# Reading a nanobody interface on PraB

A phenylalanine on a strand of the target offers its aromatic ring to the nanobody, with a glutamate on another strand adding a negative charge to the site. The target is PraB, the protein activator of alkane oxidation from Legionella, possibly represented here by a single domain.

Target sequence: MLKKMIMATLCMINLSAYANEDLSCTVEVAVATPPVQFNQNVAFNVTNEFGLSKSLTMFGGKTPQFIDRLPCSPAPLTISATVYSIPTLFQGPAIGQCVLKAGPVILNGSGNSVSVVFPYDFNCPF

Starting nanobody: QVQLVESGGGLVQAGGSLRLSCAASGSISSINTMGWYRQAPGKQRELVAAILTRGSTLYADSVKGRFTISRDNAKNTVYLQMNSLKPGDTAVYYCNLGQLRDGTLDDYWGQGTQVTVSS

Predicted complex (target, then binder):
Amino acid sequence: MLKKMIMATLCMINLSAYANEDLSCTVEVAVATPPVQFNQNVAFNVTNEFGLSKSLTMFGGKTPQFIDRLPCSPAPLTISATVYSIPTLFQGPAIGQCVLKAGPVILNGSGNSVSVVFPYDFNCPF
Amino acid sequence: QVQLVESGGGLVQAGGSLRLSCAASGSISSINTMGWYRQAPGKQRELVAAILTRGSTLYADSVKGRFTISRDNAKNTVYLQMNSLKPGDTAVYYCNLGQLRDGTLDDYWGQGTQVTVSS
């Protein structure tokens, strides 16, 4: 009977830890047009070391947008931007990828946010 | 629900100045962006200036150095100071508020205010 008690305890601990994630943090993204052209788009991607990957793609000229429901934690977020040409309605090949000048971002407090503007806040090797 | 009330448009001679105001009221999230857009007849609506949630600004190249966006968060009001106005600035100017509220992106527009710059 000891094995059944241990298994039940582990399940309770795992369920409690799993249920406590705060997902109220946000990255606000904008594209400056110009220099982004109306026939280009920018794919923003937010990642962390634990497998988080959220993205949002914006055409040139779009109003600022939000990547929401991000975990609020001490785990740093890497924010990148990939530029694509769009010859029609389909996304063409990537022109290049840029990374945030400030480096990884920590959104630790509940409801915290950061605002980033492409290209001004990004380093682009191209 | 958010309501946007624009003011400050009008007729001005080239080289003159105007200050646009847009007061937002209603259910406003702390995560919001306000901005000014303009549309001249026969043209697409274009960004003039925006001020993001954390205070970053962006401007159209055609107005940079002449126009300044600012906001008063306590009043939920955005301003556009327009200096050195040119006839090419003639358009209907629209206030925009974009916000994230309860996981939903809400997008609100004012009714527009006419700015006319005479030579």

Numbering runs sequentially along each chain, without an antibody numbering scheme. Every structure and every change in binding here comes from computation, not experiment.

The phenylalanine is Phe66 and the glutamate is Glu28. The binder's CDR1 and CDR3 loops meet at Phe66, while CDR2 lies against the strands bearing target Glu28 and Ser115. Each round modifies the current lead, initially the starting nanobody, and is compared with it.

## Round 1: Leu58His

Binder Leu58, in CDR2, only grazes target Ala30 and Ala32. Replacing it with histidine is predicted to be strongly deleterious. The variant has no reliable pose. A polar ring may suit these small nonpolar residues poorly, but such faint contacts do not explain so large an effect.

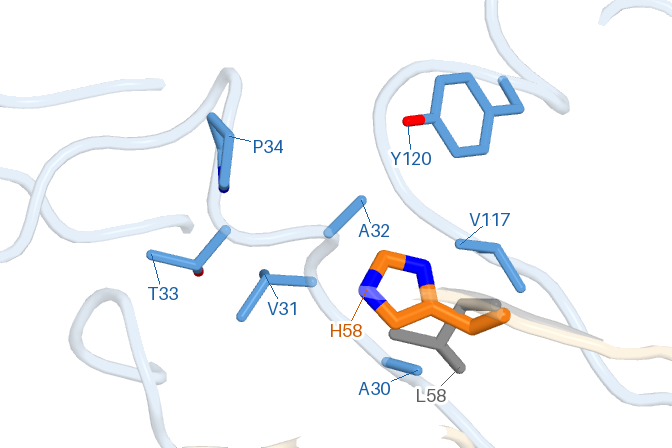
Leu58His overlaid on the lead's pose near target Ala30 and Ala32, with the old side chain gray, the new one orange and target residues blue. In every panel, a dashed line is a polar contact in that particular model; a bond that most other predictions lack is treated as absent in the text.

## Round 2: Thr33Arg and Thr53Tyr

Both binder threonines hydrogen-bond to target Glu28: Thr33 in CDR1 also rests on target Pro64, and Thr53 in CDR2 adds a backbone bond. The double replacement ranks worse, and its placement is uncertain. Arginine could in principle pair with glutamate, but either large newcomer may crowd a space that fits threonine.

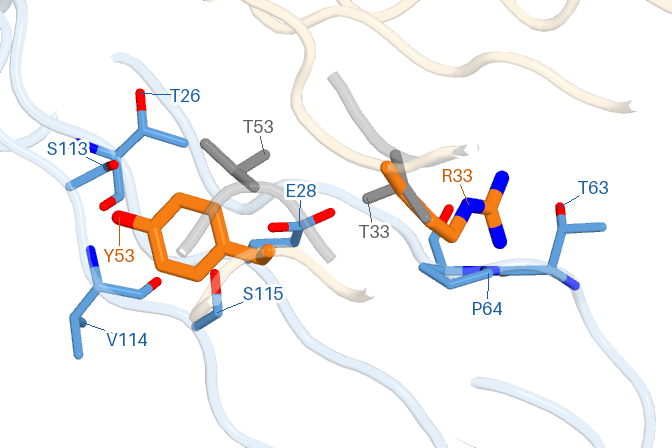
Thr33Arg and Thr53Tyr overlaid on the lead's pose near target Glu28 and Pro64.

## Round 3: Thr53Glu and Gly98Ser

Binder Thr53 bonds to target Glu28, while Gly98 in CDR3 brushes target Phe66. The two replacements together are expected to reduce affinity sharply. No convincing pose emerges. Repulsion between the new glutamate and Glu28 is plausible, although the serine's share is unknown.

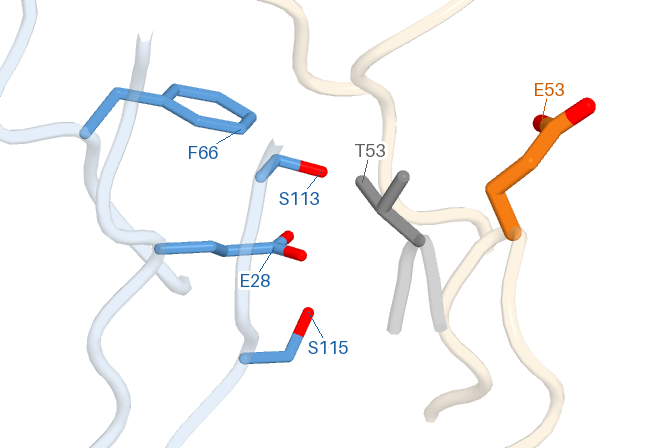
Thr53Glu overlaid on the lead's pose near target Glu28 and Phe66.

## Round 4: Thr53Val and Leu105Val

Valine replaces both Thr53, a partner of target Glu28, and Leu105, which sits against target Phe66 from CDR3. The pair is predicted to be neutral and is not kept.

Val53 preserves the backbone bond to Glu28 and packs against Glu28 and Phe66, while Val105 still meets the ring. Valine has threonine's shape without its hydroxyl, so shape may matter more at position 53 than the side-chain bond, unless the two replacements offset each other.

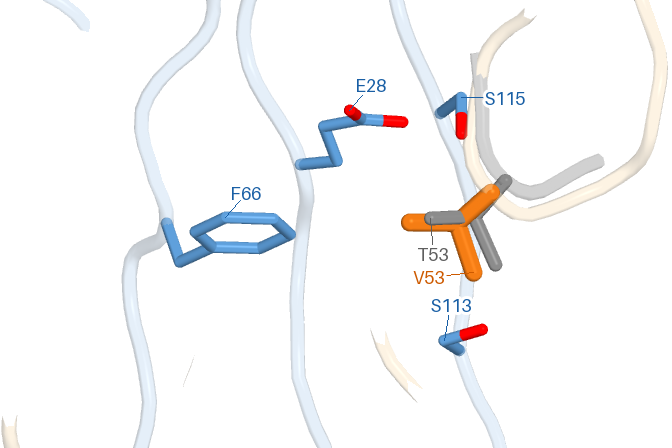
Thr53Val beside target Glu28 and Phe66.

## Round 5: Leu52Asn

Binder Leu52, in CDR2, lies across target Glu28 and Ser115. With asparagine there, the modelled interface deteriorates badly. The binder can no longer be placed with confidence. Leucine probably fills the space with nonpolar bulk that a polar amide cannot supply.

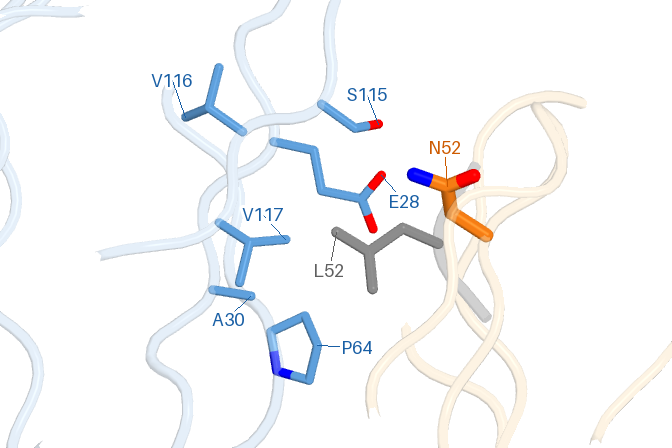
Leu52Asn overlaid on the lead's pose near target Glu28 and Ser115.

## Round 6: Arg54Gly

Binder Arg54, also in CDR2, runs along target Ser113, Val114 and Ser115 and makes a backbone hydrogen bond to Ser115. The glycine variant ranks far worse, with no dependable pose. Removing the side chain sacrifices packing and may also loosen the loop, since glycine allows many backbone conformations.

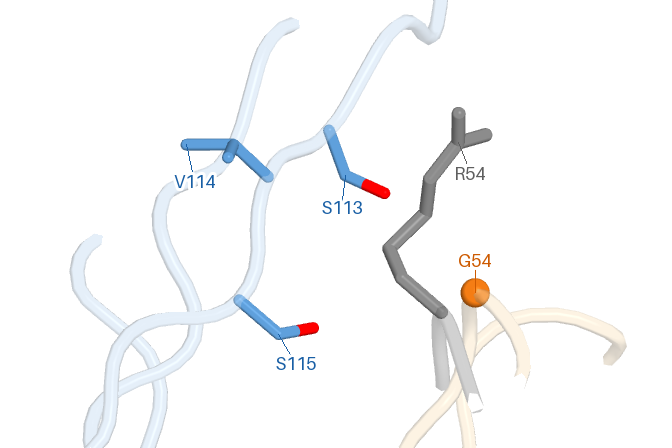
Arg54Gly beside target Ser113, Val114 and Ser115.

## Round 7: Thr33Leu and Leu58Gln

Binder Thr33 bonds to target Glu28 and contacts Pro64, while Leu58 skims target Ala30 and Ala32. A large loss of affinity is expected from this combination, and its pose is unresolved. Leucine lacks the hydroxyl that serves Glu28, and glutamine brings polarity to a nonpolar patch. Either could be responsible.

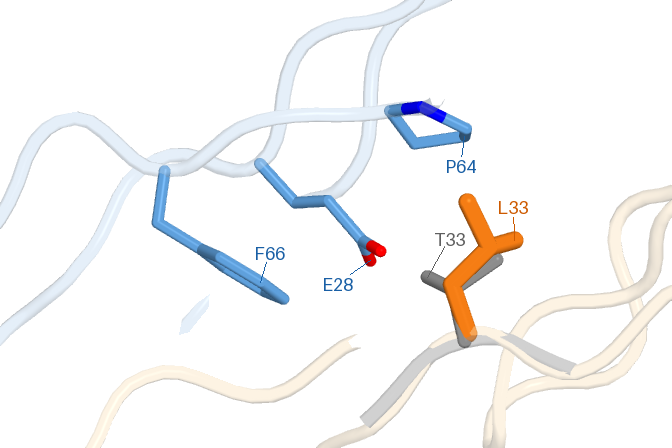
Thr33Leu overlaid on the lead's pose near target Glu28, Pro64 and Phe66.

## Round 8: Leu58Phe

Phenylalanine now replaces binder Leu58, at the fringe of target Ala30 and Ala32. This is predicted to be highly deleterious. Again there is no trustworthy pose. Phenylalanine is nonpolar, so polarity alone cannot account for the results here, and leucine's sparse contacts offer no clear explanation.

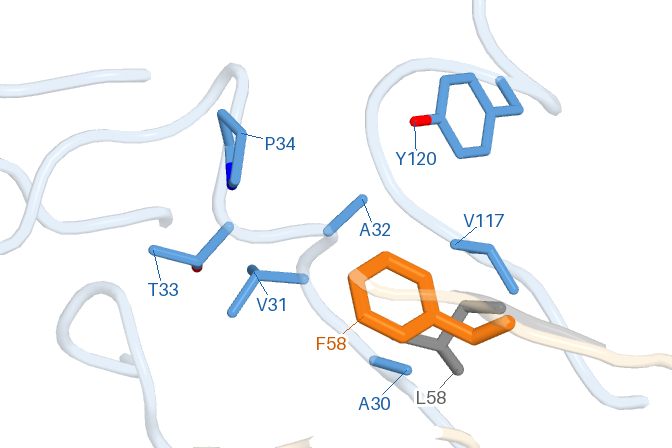
Leu58Phe overlaid on the lead's pose near target Ala30, Ala32 and Tyr120.

## Round 9: Leu52Tyr and Leu105Asn

Binder Leu52 covers target Glu28 and Ser115, and Leu105 leans on target Phe66. Replacing both ranks much worse and leaves the binding orientation uncertain. Tyrosine may be too bulky for position 52, or asparagine too short to engage Phe66, but this round cannot separate the two.

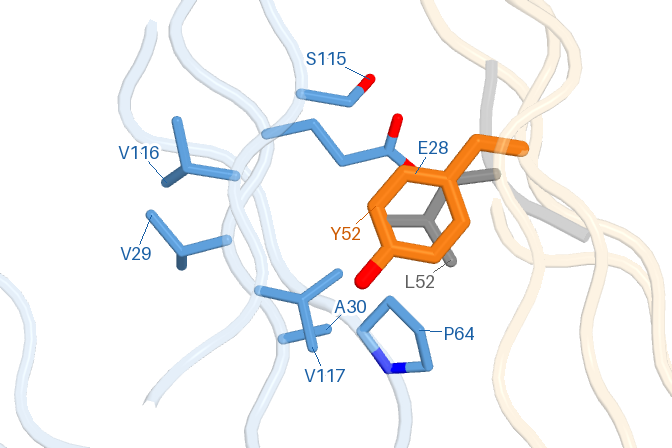
Leu52Tyr overlaid on the lead's pose near target Glu28, Pro64 and Ser115.

## Round 10: Leu105Gln

Binder Leu105 has target Phe66 as its only partner. With glutamine in its place, the modelled interface improves greatly, and this variant becomes the current lead.

Gln105 still packs against Phe66, adds contact with target Gln65 and hydrogen-bonds to the Phe66 backbone. Elsewhere, binder Leu52 gains contact with target Pro64. The likely advantage is that glutamine's methylene groups preserve packing while its amide reaches a backbone group that leucine cannot bond to.

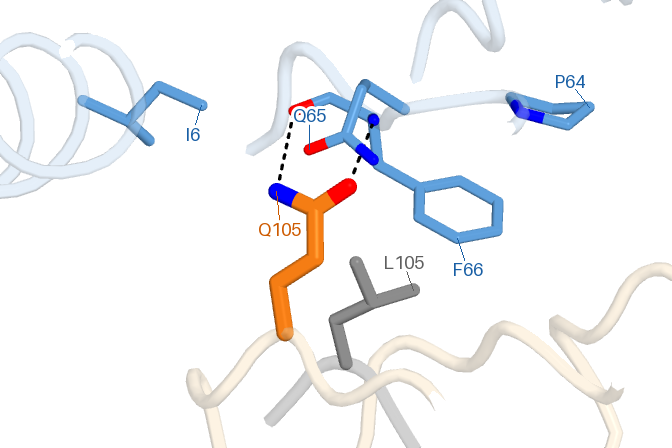
Leu105Gln beside target Gln65 and Phe66.

## Round 11: Ile31Leu and Arg54Lys

In the current lead, Ile31 of CDR1 touches target Phe66, and Arg54 packs only against target Ser113. The paired replacement is predicted to be beneficial. Both join Gln105 in the new lead.

Leu31 keeps Phe66 and reaches target Thr26, Lys54 lies along target Val114 and Ser115, and binder Leu58 settles against target Ala32. These conservative changes probably refine the fit while preserving hydrophobicity and charge, though neither can be credited alone.

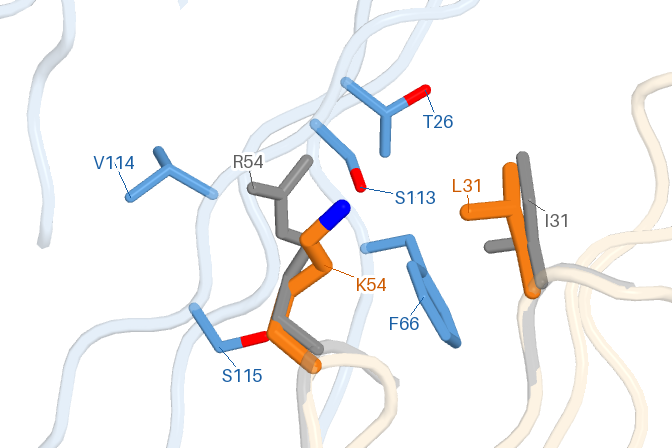
Ile31Leu and Arg54Lys beside target Thr26, Phe66, Val114 and Ser115.

## Round 12: Gly98Asn

Binder Gly98 makes only glancing contact with target Phe66. Asparagine here ranks worse.

Asn98 brushes target Thr63 through Phe66 without packing firmly. Binder Asn96 gains contact with Thr63 and Gln105 with Gln65, but Leu31 leaves target Thr26 and Lys54 leaves Val114 and Ser115. The added side chain may nudge the binder toward one side of the site at the other's expense.

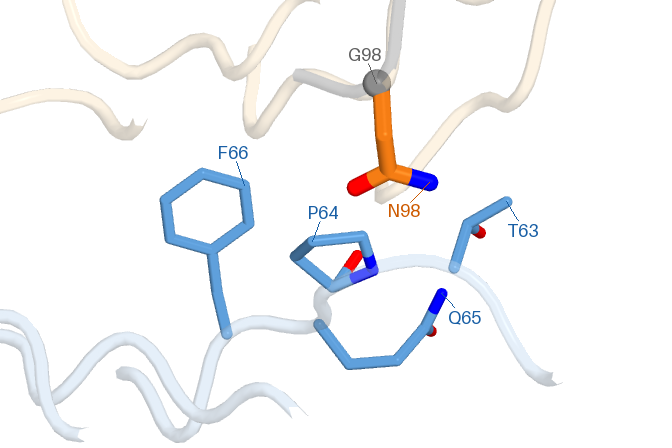
Gly98Asn beside target Thr63, Pro64, Gln65 and Phe66.

## Round 13: Leu100Ile and Gln105Asp

In CDR3, Leu100 contacts target Phe66 and Asp68, while Gln105 packs on Phe66 and bonds to its backbone. Replacing the two is expected to reduce affinity substantially.

Ile100 keeps the same partners, but Asp105 loses the bond and scarcely reaches Phe66. Binder Leu31 also leaves Phe66, and Asp107 loses its hydrogen bond to target Thr63. Aspartate is the likelier cause, being shorter and lacking an amide donor, although it is not tested alone.

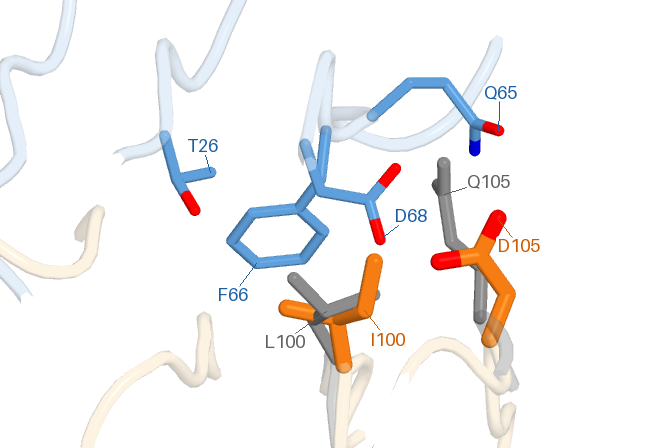
Leu100Ile and Gln105Asp beside target Phe66 and Asp68.

## Round 14: Leu52His

Binder Leu52 now nestles among target Glu28, Ala30, Pro64 and Ser115. Histidine is predicted to be severely deleterious, and no pose is well supported. Like the asparagine and tyrosine tried earlier, it differs from leucine in both shape and polarity, which suggests a snug space that prefers an aliphatic side chain.

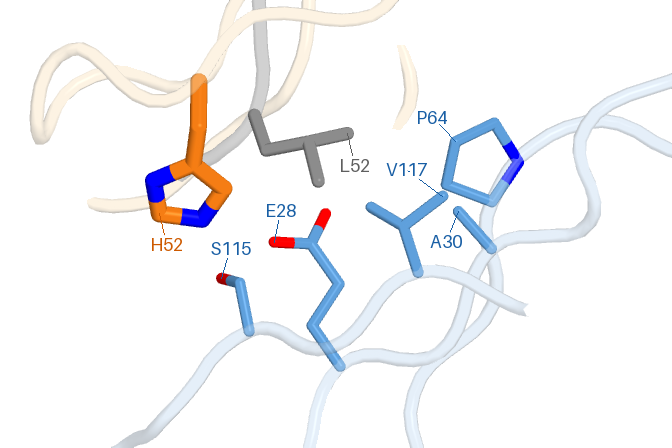
Leu52His overlaid on the lead's pose near target Glu28, Ala30, Pro64 and Ser115.

## Round 15: Leu52Ile and Lys54Ala

Binder Leu52 spans target Glu28, Ala30, Pro64 and Ser115, and Lys54 follows target Val114 and Ser115. With both replaced, the modelled interface deteriorates.

Ile52 retains only Ser115. Ala54 makes a backbone bond to Ser115 but loses the lysine's packing. Binder Gln105 gains target Gln65, while Leu31 loses Thr26. Isoleucine's earlier branch point and alanine's short reach may both leave CDR2 fitting less closely.

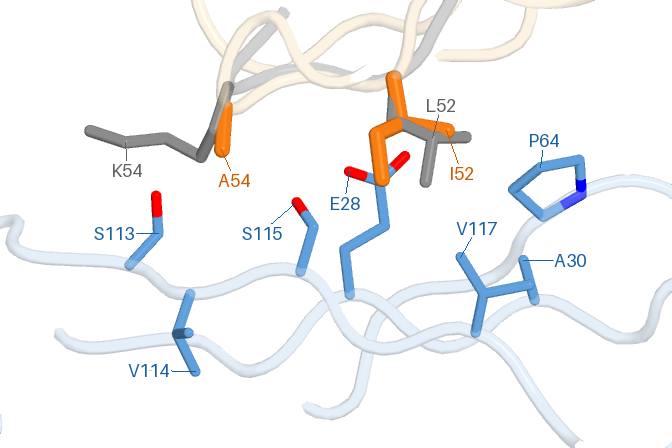
Leu52Ile and Lys54Ala beside target Glu28, Pro64, Val114 and Ser115.

## Round 16: Asp107Glu

Binder Asp107, in CDR3, hydrogen-bonds to target Thr63. The glutamate variant ranks about level with the current lead, which stays in place.

Glu107 keeps the bond and adds packing against Thr63, but binder Leu31 loses target Thr26 and framework Asp61 loses its bond to target Tyr120. Either carboxylate seems able to serve Thr63, and the other changes may cancel out.

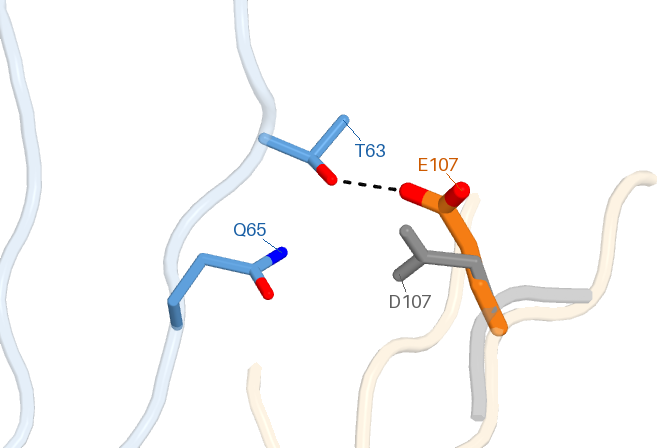
Asp107Glu beside target Thr63 and Gln65.

## Round 17: Leu58Phe

This replacement returns in a lead whose Leu58 packs against target Ala32, Val117 and Tyr120. It is predicted to be neutral and is not adopted.

Phe58 keeps those partners and adds target Ala30, while binder Lys54 loses Val114 and Ser115. The contrast with round 8 shows that a replacement's predicted effect depends on its background. Better anchoring elsewhere may now let the binder accommodate the ring.

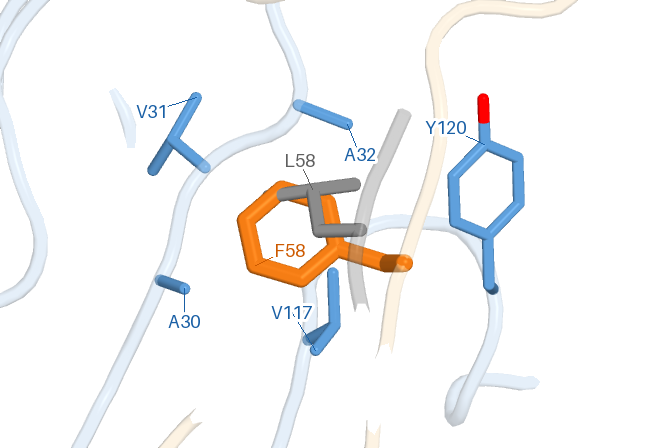
Leu58Phe beside target Ala30, Ala32, Val117 and Tyr120.

## What the target wants from a binder

The best design is the lead from round 11, carrying Ile31Leu, Arg54Lys and Leu105Gln. It ranks far better than the start, and its predicted interface is moderately confident.

Final nanobody: QVQLVESGGGLVQAGGSLRLSCAASGSISSLNTMGWYRQAPGKQRELVAAILTKGSTLYADSVKGRFTISRDNAKNTVYLQMNSLKPGDTAVYYCNLGQLRDGTQDDYWGQGTQVTVSS

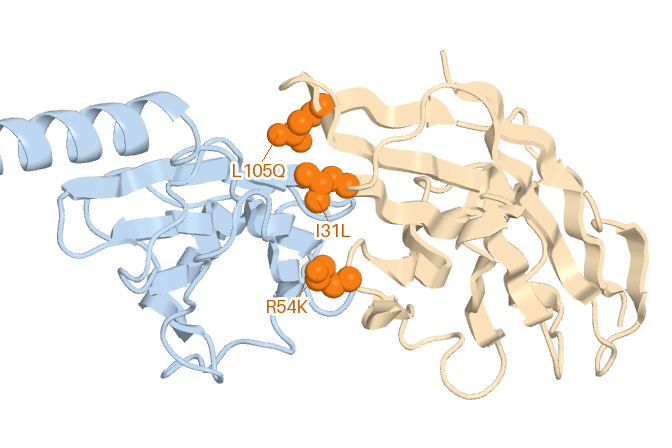
The whole final complex, with the target pale blue, the binder pale orange and side chains that differ from the start as orange spheres.

Around target Phe66, the predictions favor aliphatic packing from binder positions 31 and 100, and a glutamine at 105 that both packs and bonds to the backbone. That glutamine is the clearest single gain. Glycine is preferred to asparagine at 98, and either acidic residue at 107 can engage target Thr63.

Around target Glu28, they favor leucine at binder position 52 and compact residues at 33 and 53, with threonine serving at both and valine apparently tolerated at 53. Position 54 does best with a long side chain, such as lysine, lying along target Val114 and Ser115. Leucine is the safer choice at 58, against target Ala32, Val117 and Tyr120, since phenylalanine is tolerated only in the improved background.

The predictions argue against polar residues or rings at 52, glycine at 54 and histidine at 58. Less certainly, because the evidence comes from paired replacements, they also discourage bulk or negative charge beside target Glu28, and asparagine or aspartate at binder position 105.